Editing an antibody against a Lentzea immunity protein

The starting design is an antibody Fv whose heavy-chain loops lie across the target's helices, while a light-chain loop holds a neighboring target loop. The target is a colicin/pyocin immunity protein from Lentzea, or possibly one domain of it. All structures and binding effects described here are computed, and would need experiments to confirm them.

Target sequence: MEKLTRAQMIALVNRMLQPGFPEDEDAAALDALTRSTGNPHVSDLVFHPEPGKENMSAEEIVDEALSYRPIEL

Starting design: VH: EVKLEESGGGLVQAGGSMKLSCVASGFLFSYAYMNWVRQSPEKGLEWVAEIKTRTKNYATHYAESVKGRFSISRDDSRSTVYLQMNNLRAEDTGIYYCTRVGKNMRGVLQYWGQGTSVTVSS VL: DIVLTQSPASLAVSPGQRATISCRPSESINENGQDYLNWFQQKPGQPPKLLIYAASNLHSGVPARFTGSGSGTDFSLNIHPMEEDDIAMYFCQQYTDNVYTFGGGTKLEIK

Backbone model:
């Protein structure tokens, strides 16, 4: 329950990116995404994407978040 | 509703110091890039400083006109951004706005407070 | 720093007609296919209000009569049809290499 599936993460990111998503819900959403991806920088992928990546789909954002590799890989 | 409320402005003598505060509410402050922008009749709108988030190591950036004199900082536990201004000059006179970069709005100073007035007298 | 040259400094337009404001950066501001050039409206006693972001995207709640266009070193804001409510100062703003700069502004008046 605490850890989301890939499909659930995509749905959550889609909602976060919609106009009118309550900003006071961002904290819970980011916490869920961080726990589910293991990516400590998932907030930057959603809130502060790199130049040219502002139009990534939720699917692309989630897959990028899941591609995070700690140095020891 | 995003709200930004600046305070701490007023009259100060040239060479003096002043610290501005901006209290934020209605959004997740700790994940927002925060900025100061000033405005005067002579110079128009002029960006002053930006501070980024913890995931960006709280990186700061300054306009050339204020480097070495001004320092931007934040306290995420108080949802507050600060501007410490030292060695003030007459040219620093203006209205100082606290601004926020919006979510997924790279380079866009989307949200503005009402501003606080700073007057530097000789 | 990138200097944004706005023209004209002042513009008078009759209601119902078209207003066009130019913003020219001192060098290209295109970064990875994006032009981070924004347009703001400011009425007396108020902070600036976002109209257009990333050259051509209309901000939520802004009337469709506002249109942004251009790329690289040549950008424009178009207002058509002009309405009395559009009397204001207009500024362009850019972001490149962690630096924000603003144009000098254009005063838009009723003719």
């Amino acid at each position: 329950m605490e850890k989301l599936t890939r499909a659930q993460m995509i749905a959550l990111v889609n909602r976060m990116l919609q106009p009118g998503f309550p900003e006071d819900e961002d904290a819970a959403a980011l916490d869920a995404l961080t726990r589910s991806t293991g990516n400590p920088h998932v907030s930057d992928l959603v809130f502060h994407p790199e130049p040219g990546k502002e139009n990534m789909s939720a699917e692309e954002i989630v897959d990028e978040a899941l591609s995070y590799r700690p140095i020891e890989l | 509703e995003v709200k930004l409320e600046e305070s701490g402005g007023g009259l100060v003598q040239a060479g003096g110091s002043m610290k501005l505060s901006c209290v934020a509410s209605g959004f997740l402050f700790s994940y927002a890039y925060m900025n100061w922008v000033r405005q005067s009749p002579e110079k128009g709108l002029e960006w002053v400083a930006e501070i980024k988030t913890r995931t960006k190591n709280y990186a700061t950036h300054y306009a050339e006109s204020v480097k070495g004199r001004f320092s931007i900082s934040r306290d995420d536990s108080r949802s507050t951004v600060y501007l410490q201004m030292n060695n003030l000059r007459a040219e620093d006179t203006g209205i100082y706005y606290c601004t926020r970069v919006g979510k997924n709005m790279r380079g866009v100073l989307q949200y503005w407070g009402q501003g606080t007035s700073v007057t530097v007298s000789s | 720093d990138i200097v944004l040259t706005q023209s004209p400094a002042s513009l008078a337009v009759s209601p119902g007609q078209r207003a066009t404001i130019s913003c020219r950066p001192s060098e290209s501001i295109n970064e990875n296919g994006q032009d981070y050039l924004n347009w703001f409206q400011q009425k007396p006693g108020q902070p600036p209000k976002l109209l257009i972001y990333a050259a051509s995207n209309l901000h939520s709640g802004v009337p469709a009569r506002f249109t942004g266009s251009g790329s690289g070193t040549d950008f424009s804001l178009n207002i058509h049809p002009m309405e009395e409510d559009d009397i204001a100062m207009y500024f362009c703003q850019q972001y490149t290499d962690n630096v924000y700069t603003f144009g000098g502004g254009t005063k838009l008046e009723i003719k």

Antibody residues carry H: for the heavy chain or L: for the light chain, and residues without a prefix belong to the target. Numbering runs sequentially along each chain rather than following an antibody scheme.

In CDR-H1, H:F27 rests against E23, H:L28 against D26 and A27, H:Y31 against L30, S43 and F47, and H:Y33 against H48. In CDR-H2, H:T55 hydrogen-bonds to D44 and H:K56 forms a salt bridge with E50. CDR-H3 pairs H:R100 with E23 and H:K103 with D26, while H:N104 makes a backbone hydrogen bond with F47. CDR-L1 covers the loop from P51 to E54. Each design is made from and compared with the current lead, initially this starting design.

The first design, L:T96S in CDR-L3, leaves predicted affinity about the same. Neither threonine nor serine makes steady contact with the target, so the lost methyl group has little apparent role. The edit is not kept.

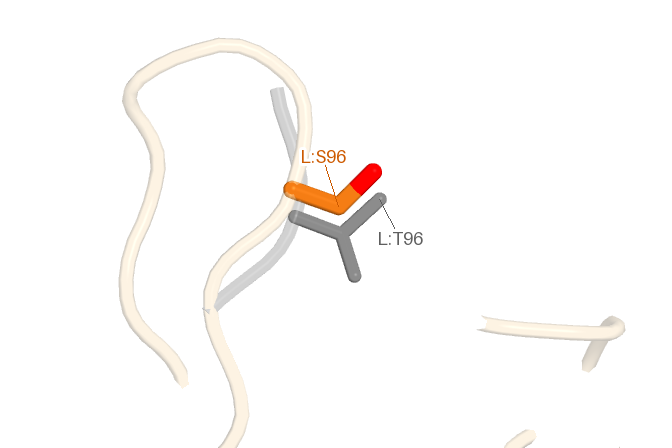
L:T96S has no target residue near enough to draw; in the close-ups, old side chains are gray, new ones orange and target residues blue. Throughout, dashed lines are the polar contacts of just the one model drawn; only those that persist from model to model count as bonds in the text.

Combining H:K103P with L:Y36W is predicted to weaken binding greatly. In the current lead, H:K103 bridges to D26, hydrogen-bonds to the M16 backbone and lies against F47. L:Y36, in CDR-L1, packs against P51 and E54 and hydrogen-bonds to E54 and the G52 backbone. Proline removes a charge and constrains the backbone, while tryptophan adds bulk and lacks the hydroxyl. Either could be disruptive, but the complex cannot be modelled reliably enough to say what happens.

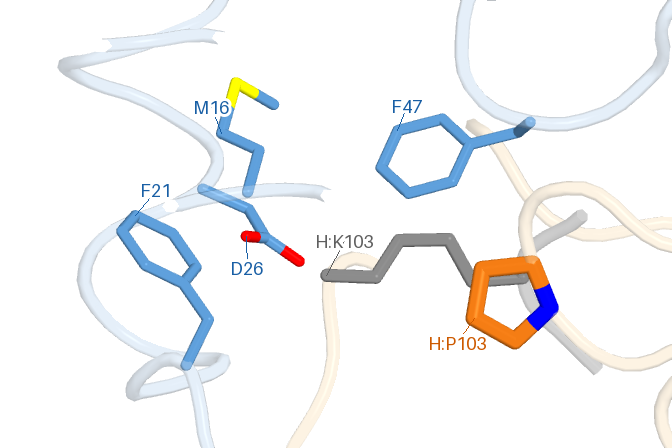
H:K103P is shown with target M16, F21, D26 and F47.

With H:R106A in CDR-H3 and L:N32R in CDR-L1, predicted affinity decreases. Both original residues pack against P51, and L:N32 also hydrogen-bonds to its backbone. The alanine only grazes P49 and E54, and the new arginine only brushes P51 and G52. H:N104 gains contact with L17, but the looser hold on P51 may outweigh that. The pair is discarded, with neither edit's share known.

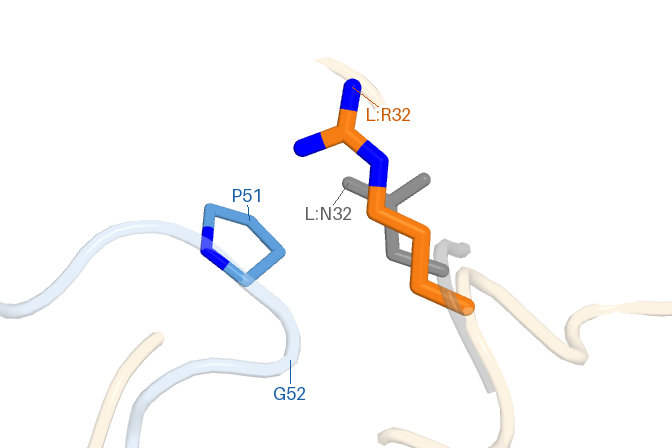
L:N32R is shown beside target P51 and G52.

H:K52R, in CDR-H2, has essentially no effect on predicted affinity. The charge is preserved, and neither side chain steadily touches the target. Elsewhere L:Y36 loses its packing against P51, at no evident cost. The current lead stays.

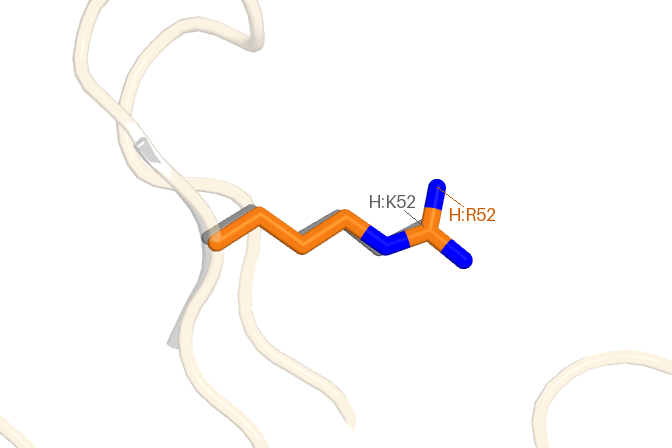
H:K52R is shown with no target residue in drawing range.

The pair H:L28E and H:K103V is predicted to weaken binding. Glutamate keeps the leucine's contact with A27 but loses D26, whose negative charge it shares. Valine still meets F47 but cannot make the lysine's salt bridge to D26 or its hydrogen bond to M16. Although H:Y31 picks up A27, both edits withdraw from D26, which is a plausible cause.

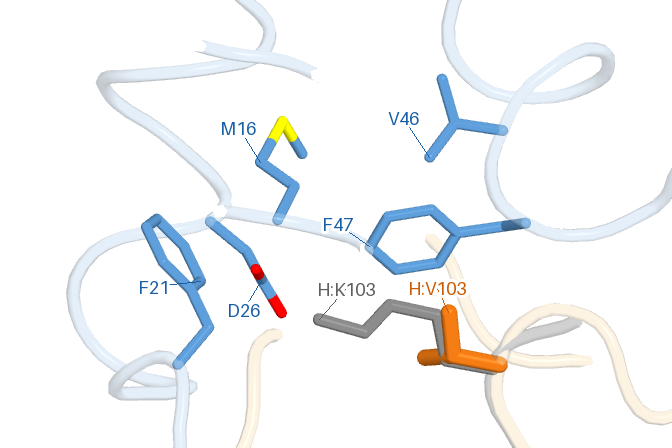
H:K103V is shown among target M16, F21, D26, V46 and F47.

For H:N104Y, predicted affinity holds roughly steady. Tyrosine retains the asparagine's backbone bond with F47, its packing against P49 and its bond to the E54 backbone. It adds packing against L17, V46 and E54 and a hydrogen bond to the K53 backbone. Meanwhile H:K103 trades its M16 bond for a salt bridge with E23. The position evidently has room for a ring, but a broader contact surface brings no clear advantage, and the edit is not carried forward.

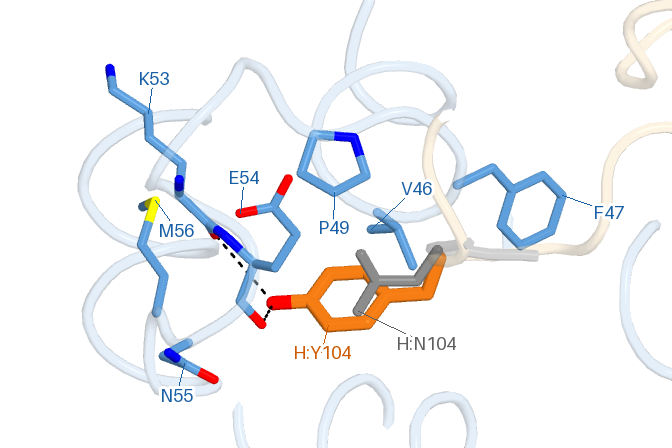
H:N104Y is shown with nearby target residues, including V46, F47, P49, K53 and E54.

When H:Y33A is paired with L:Q34N, predicted affinity decreases sharply. Alanine removes the ring that lies against H48, while asparagine shortens a CDR-L1 side chain that only skims G52 and E54. Losing the ring seems the larger change, but the edits are not separated and the resulting pose is too uncertain to read.

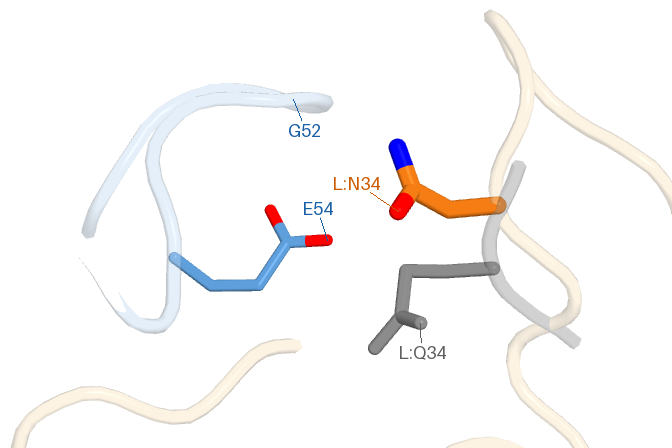
L:Q34N is shown near target G52 and E54.

H:Y31H together with L:Y95F is predicted to strengthen binding. Histidine preserves the tyrosine's packing against L30, S43 and F47 and the backbone hydrogen bond to H48, and adds a hydrogen bond to S43. Elsewhere, H:Y111 gains one to E23. L:Y95, in CDR-L3, has no steady target contact before or after its edit. A smaller, polar ring may suit this mixture of greasy side chains and serine, though an indirect contribution from L:Y95F cannot be excluded. Both edits enter the current lead.

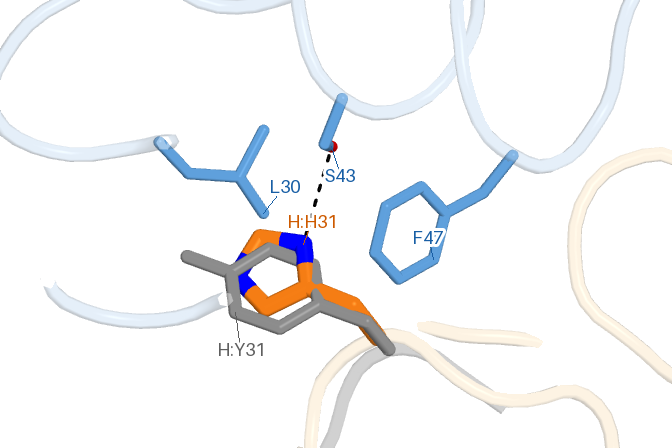
H:Y31H is shown against target L30, S43 and F47.

Predicted affinity decreases with H:K103N and L:Y36F. Asparagine keeps F47 but offers D26 only a neutral hydrogen bond, and the M16 bond disappears. Phenylalanine still packs against E54 but loses the tyrosine's hydrogen bonds to G52 and E54. Around them, H:N104 and L:Q34 lose bonds to E54, H:R106 gains a salt bridge to it, and L:N32 shifts its packing from P51 to G52. Either edit could account for the decline.

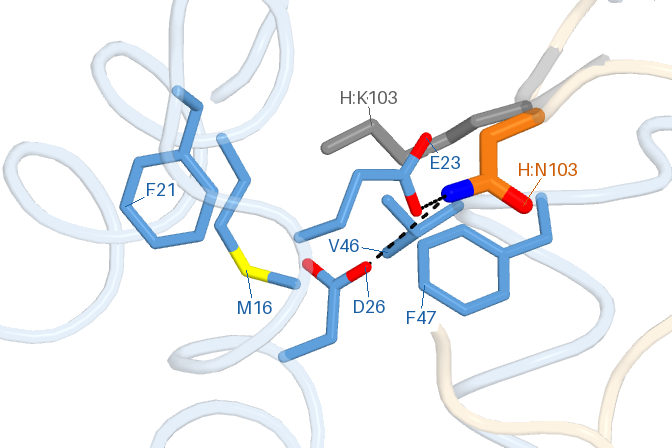
H:K103N is shown with target residues including M16, E23, D26 and F47.

On its own, H:K103F is predicted to weaken binding. The ring packs against L17 and F47 but gives up the lysine's bonds to D26 and M16, and the antibody shifts on the target. New contacts form with M16, P19 and G20, while H:F27 leaves E23, H:L28 leaves A27 and H:H31 loses its bond to S43. Hydrophobic packing appears to be a poor substitute for the charged anchor.

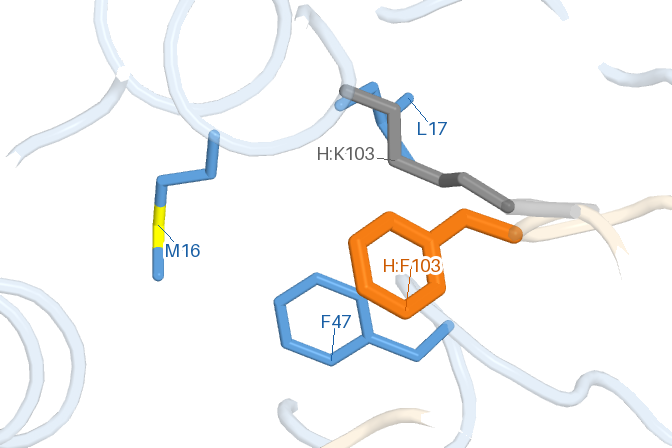
H:K103F is shown with target M16, L17 and F47, with the old binder laid onto the new pose.

The design carrying only H:K103Q also decreases predicted affinity. Glutamine reaches F47 and hydrogen-bonds to D26, but lacks the salt bridge and the M16 bond. Hydrogen bonds from H:Y111 to E23, L:Q34 to E54 and L:Y36 to G52 also disappear. Every replacement at H:103 removes the positive charge, and this fairly conservative one suggests that length and polarity are not enough beside D26. Lysine stays.

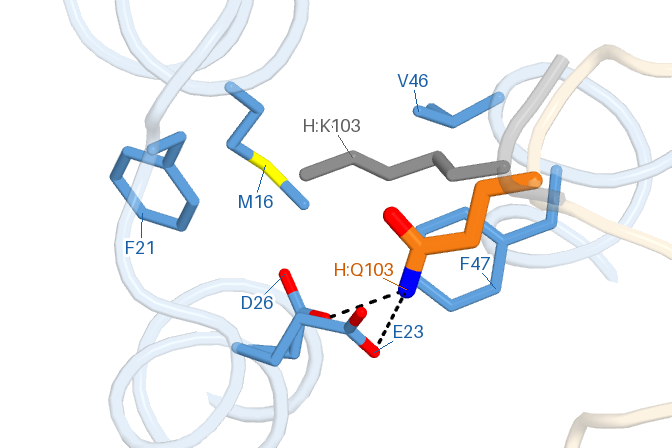
H:K103Q is shown with surrounding target residues, including M16, E23, D26 and F47.

With H:R106P, predicted affinity increases. Arginine packs against P51, whereas proline packs against E54. H:K103 exchanges its M16 bond for a salt bridge with E23, H:N104 reaches L17, and framework residue H:V2 meets E23. H:Y111 loses its bond to E23, and L:N32 its packing against P51. Proline may hold CDR-H3 in a favorable shape, a restraint that alanine would not supply in the earlier paired design, though the contacts alone cannot establish this. The edit joins the current lead.

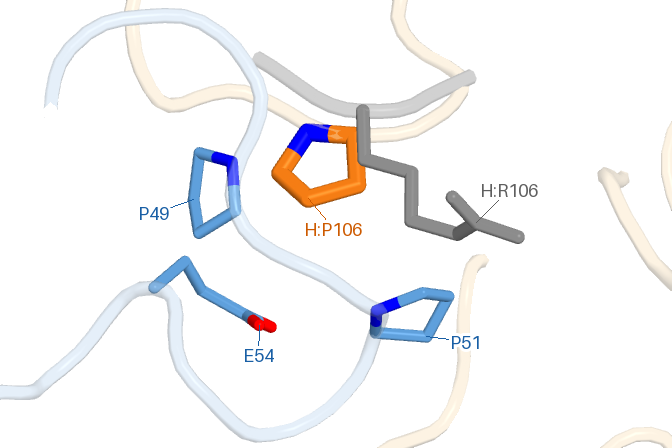
H:R106P is shown beside target P49, P51 and E54.

Next comes H:L28Y, which is predicted to weaken binding. Tyrosine keeps the leucine's contacts with D26 and A27 and extends to L30, so the contacts do not explain the decline. Leucine is retained.

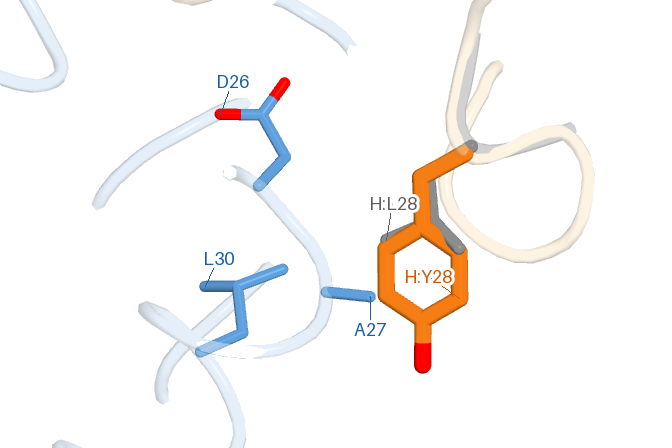
H:L28Y is shown against target D26, A27 and L30.

L:S60A, in CDR-L2, makes little difference to predicted affinity. Neither residue engages the target steadily, so the serine hydroxyl has no partner there to lose. The current lead is unchanged.

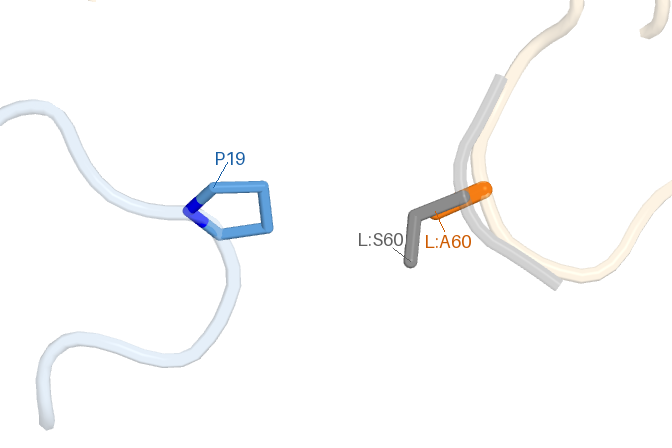
L:S60A is shown with target P19.

H:T55D produces a large decrease in predicted affinity. Threonine hydrogen-bonds to D44, whereas aspartate places a negative charge next to that acidic side chain. H:K56 gains a salt bridge with D44, but this apparently cannot make up for the repulsion and the lost bond.

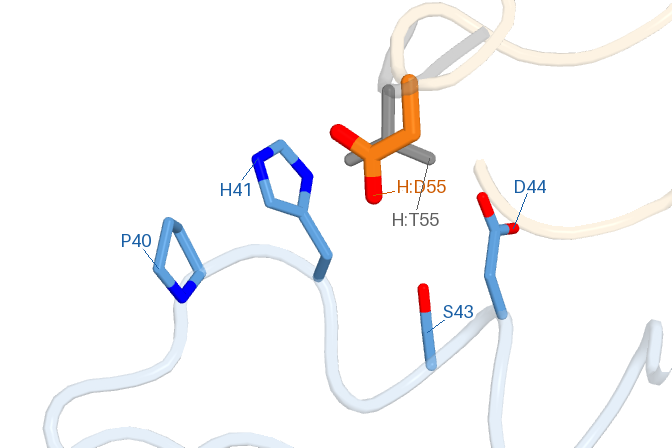
H:T55D is shown with target P40, H41, S43 and D44.

The best design overall carries H:Y31H, H:R106P and L:Y95F. It is predicted to bind far more strongly than the start, and its interface is modelled with confidence.

Final design: VH: EVKLEESGGGLVQAGGSMKLSCVASGFLFSHAYMNWVRQSPEKGLEWVAEIKTRTKNYATHYAESVKGRFSISRDDSRSTVYLQMNNLRAEDTGIYYCTRVGKNMPGVLQYWGQGTSVTVSS VL: DIVLTQSPASLAVSPGQRATISCRPSESINENGQDYLNWFQQKPGQPPKLLIYAASNLHSGVPARFTGSGSGTDFSLNIHPMEEDDIAMYFCQQFTDNVYTFGGGTKLEIK

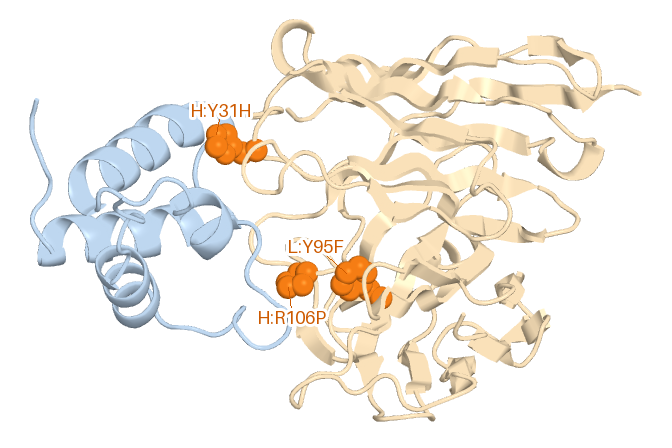
The final complex has the target in pale blue, the binder in pale orange and the side chains that differ from the start as orange spheres.

The predictions favor a binder that meets this target's acidic surface with well-placed positive charges and hydrogen-bond donors. That means lysine at H:103 for D26 and E23, supported by H:R100 at E23 and H:K56 at E50, and a neutral donor such as H:T55 for D44. Leucine suits H:28 against D26 and A27, and proline suits H:106 beside E54. With less certainty, because their edits came in pairs, the predictions favor histidine at H:31 for L30, S43 and F47, a ring at H:33 for H48, and L:N32 and L:Y36 to hydrogen-bond with the loop from P51 to E54. H:104 accepts asparagine or tyrosine, both keeping the backbone bond with F47.

The changes to avoid are neutralizing H:103, placing an acid beside D44, and adding bulk merely to touch more surface. Conservative edits at H:52, L:60 and L:96, which make no steady contact with the target, offer little predicted gain.